Candidate mutations for a nanobody against a DUF4440 domain-containing protein from Demequina

The surface that this nanobody covers belongs to a DUF4440 domain-containing protein from the bacterium Demequina. It is a mixed surface: helices and strands supply aromatic and other greasy side chains beside charged ones, and the loops around them offer small residues and exposed backbone. A binder here has to fill greasy space and also satisfy polar groups. Every structure and every ranking on this page comes from computation, and no experiment stands behind any of them.

Target sequence: MDELTLQALEESMWRPETRFDRAYMEAILAPGFLEIGQSGRVWSREDSVGLAPVAIDVHLPLGRLEVVELAPDVAQVRYTSTPEHGSRGAALRSSIWVRTDRWRLQFHQATPTAT

Parent sequence at the outset: EVQLVESGGGLVQPGGSLRLSCAASDYISSIYNMGWYRQAPGKGREFVAAITRNGVTSYADSVKGRFTISRDNSKNTVYLQMNSLRAEDTAVYYCAAYEVYNALPPYWGQGTQVTVSS

Predicted structure:
């Protein structure tokens, strides 16, 4: 399993030049992609690919990621996202990446930290 | 439930100024980033400005230098100061609350009309 590849893919979801590129997002999100946000709200794939540019306030590189092979073509990536500015908005995060012809993001979930 | 209420719209001459306000529930100030979008007749909703919970701002190119977004977390309110208004700024302005991993803001206000006309 290539942990550097998965870290770069996860970080691309936080970089404006890839996150707000519709063609990029259409390629990287699995057909059934779904996310659960910090609010507890569930977001569909279409919600994610249509994002208009907004400010992203997260420290990059993400720092330590745990990459766990759940199955030969299924990986879980776990980390804490930390704001670049201020102290609010840190969250524990888990992503499931699935490889078919390429790695695609199947699932993302955020849990706010206790602060 | 997140609730967003916009105010401050109205009729203004070209070159004029308006300040929009968006009052939000207390829950919103600790979780969400905030933004303003606008929709002109016959067009889709377009991004205007956003501010993160920690104060980082972003603007559409068409409004940079003329519009300023700010927030007062003690009042759970977001503002859009609009200066040097032009006829093409005429639209319904919507306040929105969003998260970064999301494609679209999850919550919308009802909108406030801004009309720039001689």
């Amino acid at each position: 399993m290539d942990e550097l590849t998965l870290q770069a893919l996860e970080e691309s979801m936080w970089r404006p030049e890839t996150r707000f590129d519709r063609a990029y997002m259409e390629a990287i999100l699995a057909p059934g992609f779904l996310e659960i946000g910090q609010s507890g709200r569930v977001w569909s794939r279409e919600d994610s690919v249509g994002l208009a540019p907004v400010a992203i306030d997260v420290h990059l590189p993400l720092g330590r990621l745990e990459v766990v092979e759940l199955a030969p073509d299924v990986a879980q990536v776990r980390y804490t996202s930390t704001p670049e500015h201020g102290s609010r908005g840190a969250a524990l995060r888990s992503s499931i990446w699935v490889r078919t012809d390429r790695w695609r993001l199947q699932f993302h979930q955020a849990t706010p930290t206790a602060t | 439930e997140v609730q967003l209420v916009e105010s401050g719209g109205g009729l203004v001459q070209p070159g004029g100024s308006l300040r929009l306000s968006c009052a939000a529930s207390d829950y919103i100030s600790s979780i969400y980033n905030m933004g303003w979008y606008r929709q002109a007749p016959g067009k889709g909703r377009e991004f205007v400005a956003a501010i993160t919970r920690n104060g980082v701002t972003s603007y559409a190119d068409s409004v940079k230098g003329r519009f300023t977004i700010s927030r007062d977390n003690s009042k759970n309110t977001v503002y859009l100061q609009m200066n040097s208004l032009r006829a093409e700024d005429t639209a319904v302005y919507y306040c929105a609350a969003y998260e970064v991993y999301n494609a679209l803001p999850p919550y919308w206000g009802q909108g406030t009309q801004v009309t720039v006309s001689s």

Residues are numbered sequentially along each chain, not by an antibody scheme. On the target, the aromatic and greasy part includes M13, W14, F20, W43 and H108, with R19 and E35 among them. The loops include S39, the stretch from L51 to D57, and the stretch from P83 to A90. The model does not place the starting nanobody on this surface with any confidence, so its contacts can't be read.

The first candidate carries T52R and V56H, both in CDR2. It is a poorer predicted binder than the parent sequence, which stays in place. T52R swaps a small polar side chain for a long, positively charged one, and V56H swaps a greasy one for a polar ring. Neither version has a reliable placement, so no contact explains the drop.

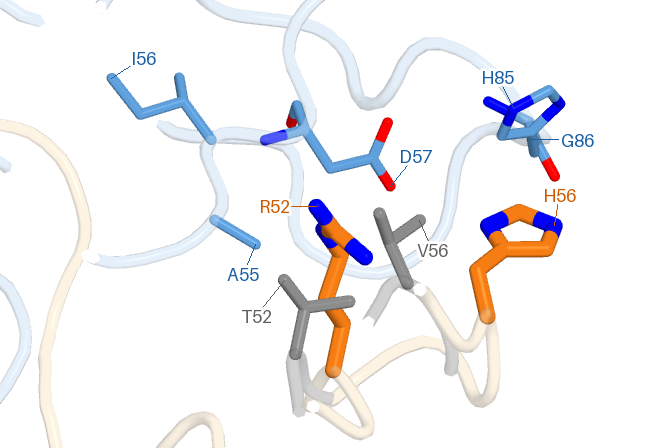
Close-up of T52R and V56H, with the old side chains in gray, the new ones in orange and target residues A55, I56, D57, H85 and G86 in blue. Here and below, any dashes link polar atoms that lie close in one sampled model; a bond that most other predictions lack is treated as absent in the text.

The second candidate combines Y27H in CDR1 with T52I in CDR2. Together they are expected to reduce affinity, and the parent sequence is kept. Y27H gives up a large phenol ring for a smaller, more polar one, while T52I trades a hydroxyl for a purely greasy side chain. Again there is no dependable pose before or after, and the cause stays open.

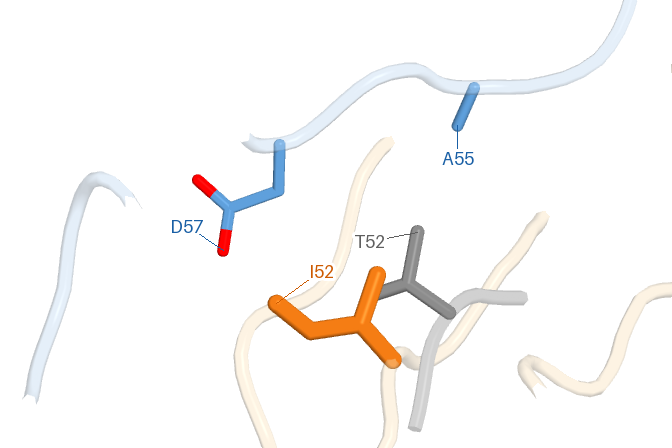
Close-up of T52I, with target residues A55 and D57.

The third candidate moves to CDR3 with Y101M and N102Y. This pair also makes a poorer predicted binder, and neither mutation is carried forward. The aromatic ring leaves position 101 and another appears next door at 102, but without a trusted pose the model can't show what either ring does.

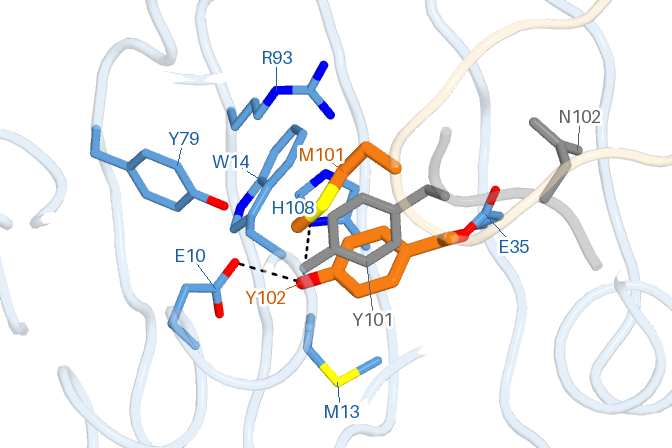
Close-up of Y101M and N102Y, with target residues E10, M13, W14, E35, Y79, R93 and H108.

The fourth candidate has a single mutation, P106D, late in CDR3. It is expected to enhance affinity by a wide margin and becomes the parent sequence. P106 had no readable contacts, whereas the side chain of D106 hydrogen-bonds to the target's S39. A likely reason is that aspartate brings a polar, charged group where proline has only a greasy ring.

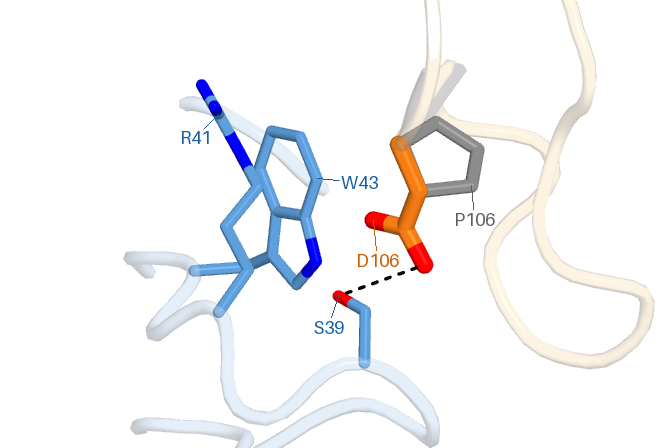
Close-up of P106D, the old binder laid onto the new pose, with target residues S39, R41 and W43.

The fifth candidate adds I31R in CDR1 and V100D in CDR3. The pair is a far better predicted binder, so both mutations join the parent sequence. I31 only grazes Q38 and G89, and R31 makes similarly light contact with Q38 and the T113 to T115 stretch. The change at 100 is clearer: V100 rests on W14, while D100 keeps that contact, reaches I56 and D57, and hydrogen-bonds through its side chain to the backbone of D57. That new bond, which valine can't make, probably helps, though the two mutations are not separated.

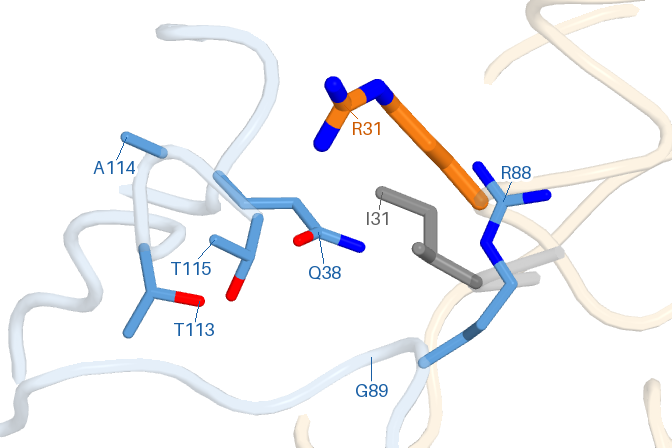
Close-up of I31R, with target residues Q38, R88, G89, T113, A114 and T115.

The sixth candidate is Y101V, again in CDR3. Its predicted affinity falls sharply, and the parent sequence stands. Y101 lies against M13, W14, E35 and H108, its side chain hydrogen-bonds to H108, and its backbone hydrogen-bonds to R19. V101 keeps only W14 and adds I56, and the whole pose shifts. Valine is probably too small, and lacks the aromatic ring, to fill this pocket.

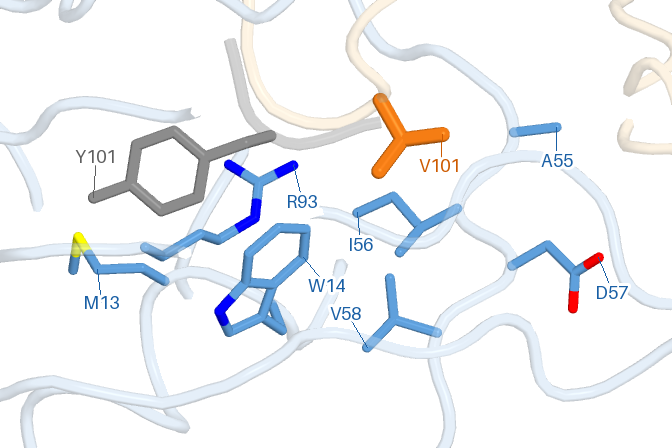
Close-up of Y101V, with target residues M13, W14, A55, I56, D57, V58 and R93.

The seventh candidate replaces two neighboring acids in CDR3, with E99L and D100I. It is a much poorer predicted binder and is not kept. In the parent sequence, the side chains of E99 and D100 hydrogen-bond to the backbone of Q38 and of D57 respectively. With leucine and isoleucine there, the model no longer finds a convincing placement for either residue. Greasy side chains can't replace those hydrogen bonds, which plausibly accounts for the loss, but the shares of the two mutations are unknown.

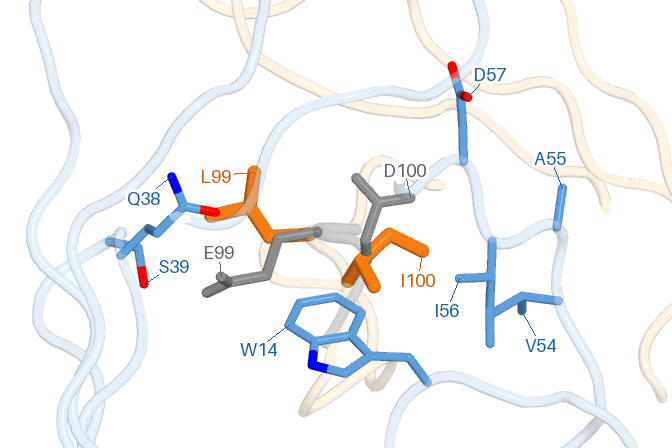
Close-up of E99L and D100I, with target residues W14, Q38, S39, V54, A55, I56 and D57.

The eighth candidate pairs N102S with D106P, which puts the original proline back. The result is expected to reduce affinity, so the parent sequence is unchanged. N102 hydrogen-bonds to E35 through its side chain and to R19 through its backbone; S102 keeps the first, loses the second and gains a bond to W43. P106 lies against S39 and W43 but gives up D106's hydrogen bond to S39. That lost bond may be part of the problem, though D100 also loses its bond to the backbone of D57.

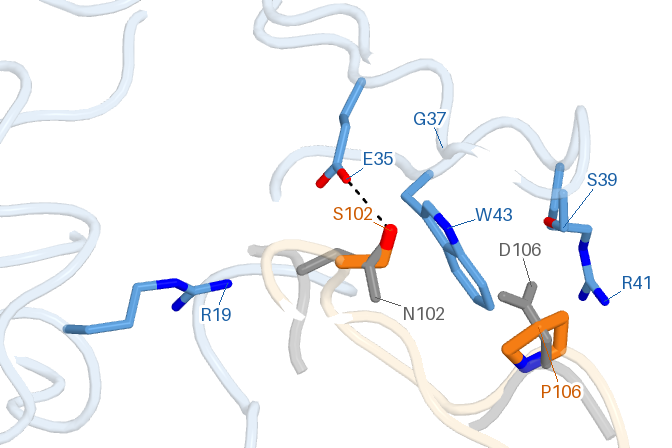
Close-up of N102S and D106P, with target residues R19, E35, G37, S39, R41 and W43.

The ninth candidate joins N33A in CDR1 to Y98W in CDR3. It is a far poorer predicted binder, and both mutations are dropped. N33 has only a light contact with A55. Y98 does more, resting on V54 and hydrogen-bonding through its side chain to the backbone of A55. The new version has no reliable pose; the bulkier tryptophan may fit badly, but the pairing leaves that unproven.

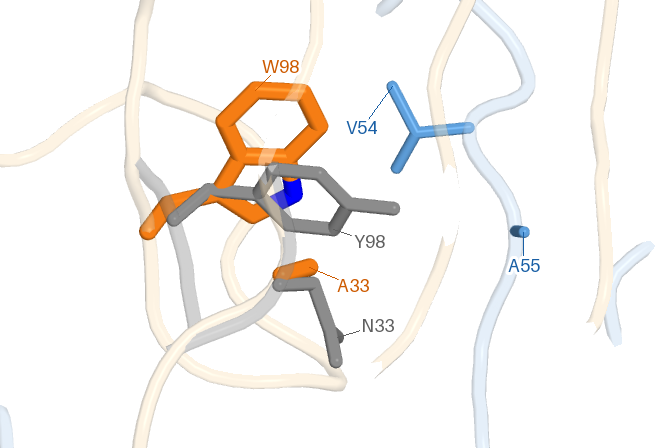
Close-up of N33A and Y98W, the variant laid onto the earlier design's pose, with target residues V54 and A55.

The tenth candidate carries Y98L and Y101N, both in CDR3. Predicted affinity drops heavily, and the parent sequence remains. L98 keeps a slight touch on V54 but loses the bond to A55. N101 loses M13, E35 and H108 along with both hydrogen bonds, leaving light contact with W14, I56 and D57. Losing two aromatic rings at once likely empties much of the contact, although this candidate can't say which loss matters more.

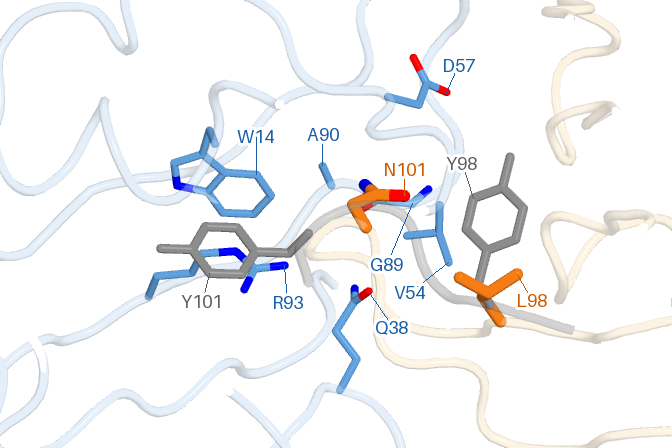
Close-up of Y98L and Y101N, the old binder laid onto the new pose, with target residues W14, Q38, V54, D57, G89, A90 and R93.

The eleventh candidate has Y101F and N102S, side by side in CDR3. It is a better predicted binder, and both mutations enter the parent sequence. F101 loses the hydrogen bond to H108 but still lies against M13, W14, E35 and H108, with its backbone bonded to R19. S102 loses the side-chain bond to E35 and the contact with W43, while its backbone now bonds to both R19 and E35. The retained aromatic ring suggests why little is lost; the contacts don't fully explain the gain.

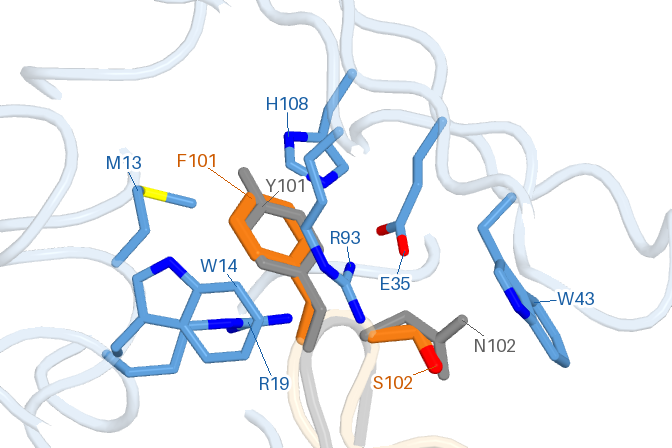
Close-up of Y101F and N102S, with target residues M13, W14, R19, E35, W43, R93 and H108.

The twelfth candidate tests Y98K with S102E. It is expected to reduce affinity greatly, and the parent sequence holds. K98 has no lasting contact in place of Y98's hold on V54 and A55. E102 loses the backbone bonds of S102 and sits close to the target's E35, also negative. Repulsion between those two acids is a reasonable suspect, but the pose also shifts and D26 loses its salt bridge with R88.

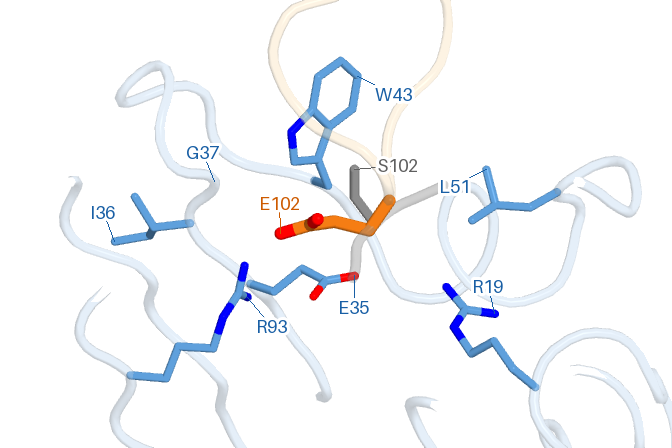
Close-up of S102E, with target residues R19, E35, I36, G37, W43, L51 and R93.

The thirteenth candidate combines S102R with D106N. Despite some new contacts, it is a much poorer predicted binder and is set aside. R102 reaches W14, E35 and H108 and hydrogen-bonds to H108, but it also lies near the positive R93. N106 keeps the hydrogen bond to S39. The pose shifts, and the D26 salt bridge with R88 disappears. The bulk and charge of arginine may force that shift.

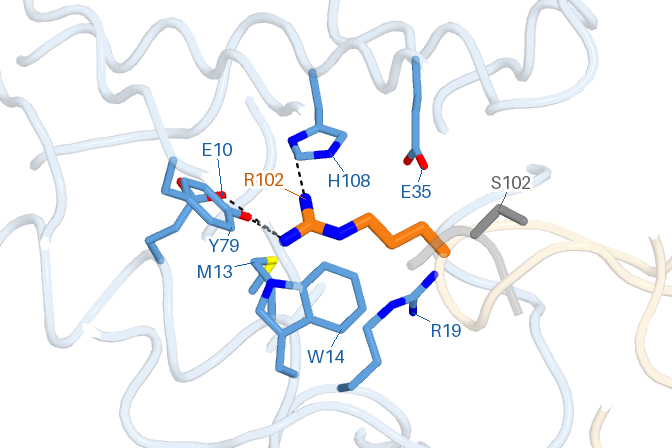
Close-up of S102R, with target residues E10, M13, W14, R19, E35, Y79 and H108.

The fourteenth candidate isolates Y98L. Its predicted affinity is about level with that of the parent sequence, which is retained. Y98 touches V54 and A55 and hydrogen-bonds to the backbone of A55, while L98 has no steady contact at all. Nearby, D106 gains a salt bridge with R41, which may offset the loss.

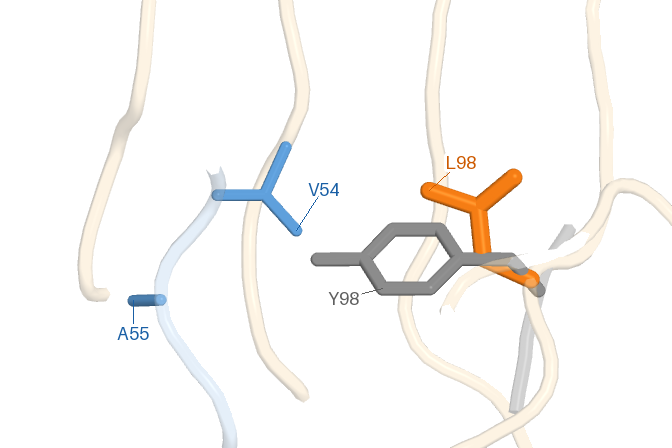
Close-up of Y98L, with target residues V54 and A55.

The fifteenth candidate carries S58D in CDR2 and Y107R at the end of CDR3. It is a far poorer predicted binder, and neither mutation is adopted. S58 hydrogen-bonds to the backbone of P53 and rests on V54 and A55; D58 merely brushes all three. Y107 lies against S39, and R107 hardly reaches it. A charged side chain probably suits the greasy V54 and A55 patch poorly, but the effect of each mutation is not resolved.

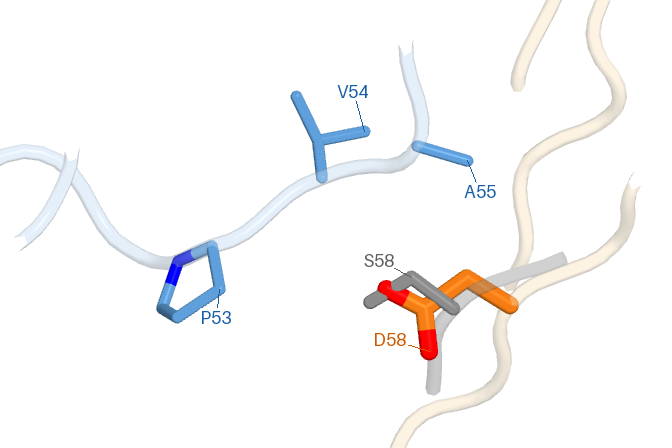
Close-up of S58D, with target residues P53, V54 and A55.

The sixteenth candidate is D106S. Predicted affinity is essentially unchanged, and the parent sequence stays as it is. S106 keeps a side-chain hydrogen bond to S39 and adds a backbone one to R41. Serine is smaller and uncharged, yet still polar, which plausibly lets it stand in for aspartate.

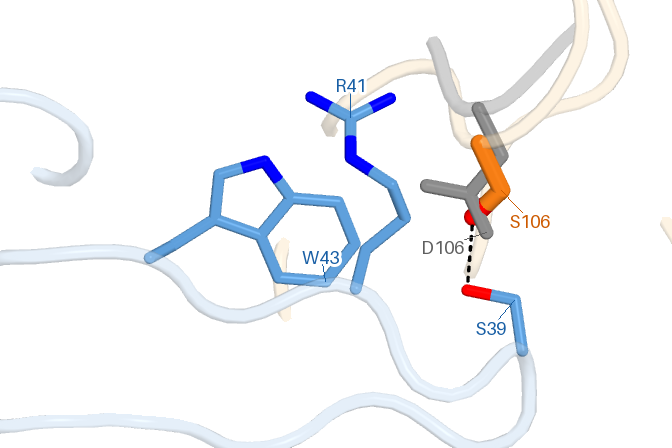
Close-up of D106S, with target residues S39, R41 and W43.

The best design overall is therefore the eleventh candidate, which carries I31R, V100D, Y101F, N102S and P106D. It is a far better predicted binder than the starting nanobody, and its modelled pose is a confident one.

Final sequence: EVQLVESGGGLVQPGGSLRLSCAASDYISSRYNMGWYRQAPGKGREFVAAITRNGVTSYADSVKGRFTISRDNSKNTVYLQMNSLRAEDTAVYYCAAYEDFSALPDYWGQGTQVTVSS

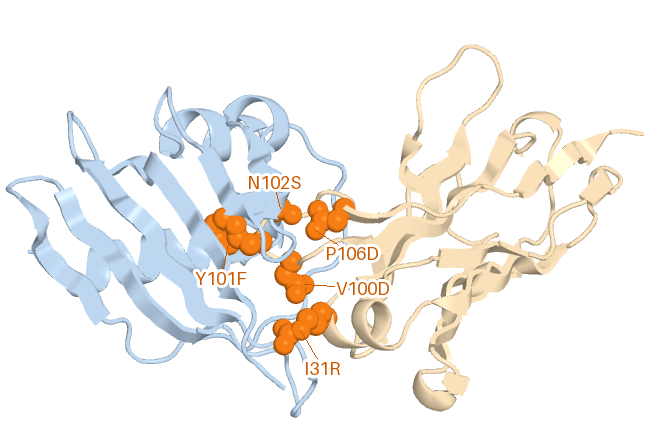
The whole final complex, with the target in pale blue, the binder in pale orange and the side chains that differ from the start as orange spheres.

Taken together, the predictions favor a binder that holds this target mainly through CDR3, with CDR1 and CDR2 bracing the loops. Position 101 wants a large aromatic side chain against M13, W14, E35 and H108: phenylalanine sits in the best design, and valine alone is costly. Position 102 seems to want something small and polar, since glutamate and arginine both appear in much poorer candidates, though always with a second mutation. Position 106 wants a polar side chain that can bond to S39. Aspartate and serine rank alike, and proline is the one to avoid.

Positions 99 and 100 appear to want acids that can hydrogen-bond to the backbone of Q38 and D57, and greasy replacements at both together are strongly disfavored. Position 98 is more tolerant, because leucine alone changes little; lysine and tryptophan appear only in poor pairs. In CDR2, a small polar serine at 58 suits the patch formed by P53, V54 and A55, and aspartate there is a risk, though it was tried only alongside Y107R. T52 rests on A55, I56 and D57, and both replacements tried there belong to poorer pairs. Finally, the salt bridges from D26 to R88 and from R53 to D57 are worth preserving, although no candidate mutates either binder residue directly.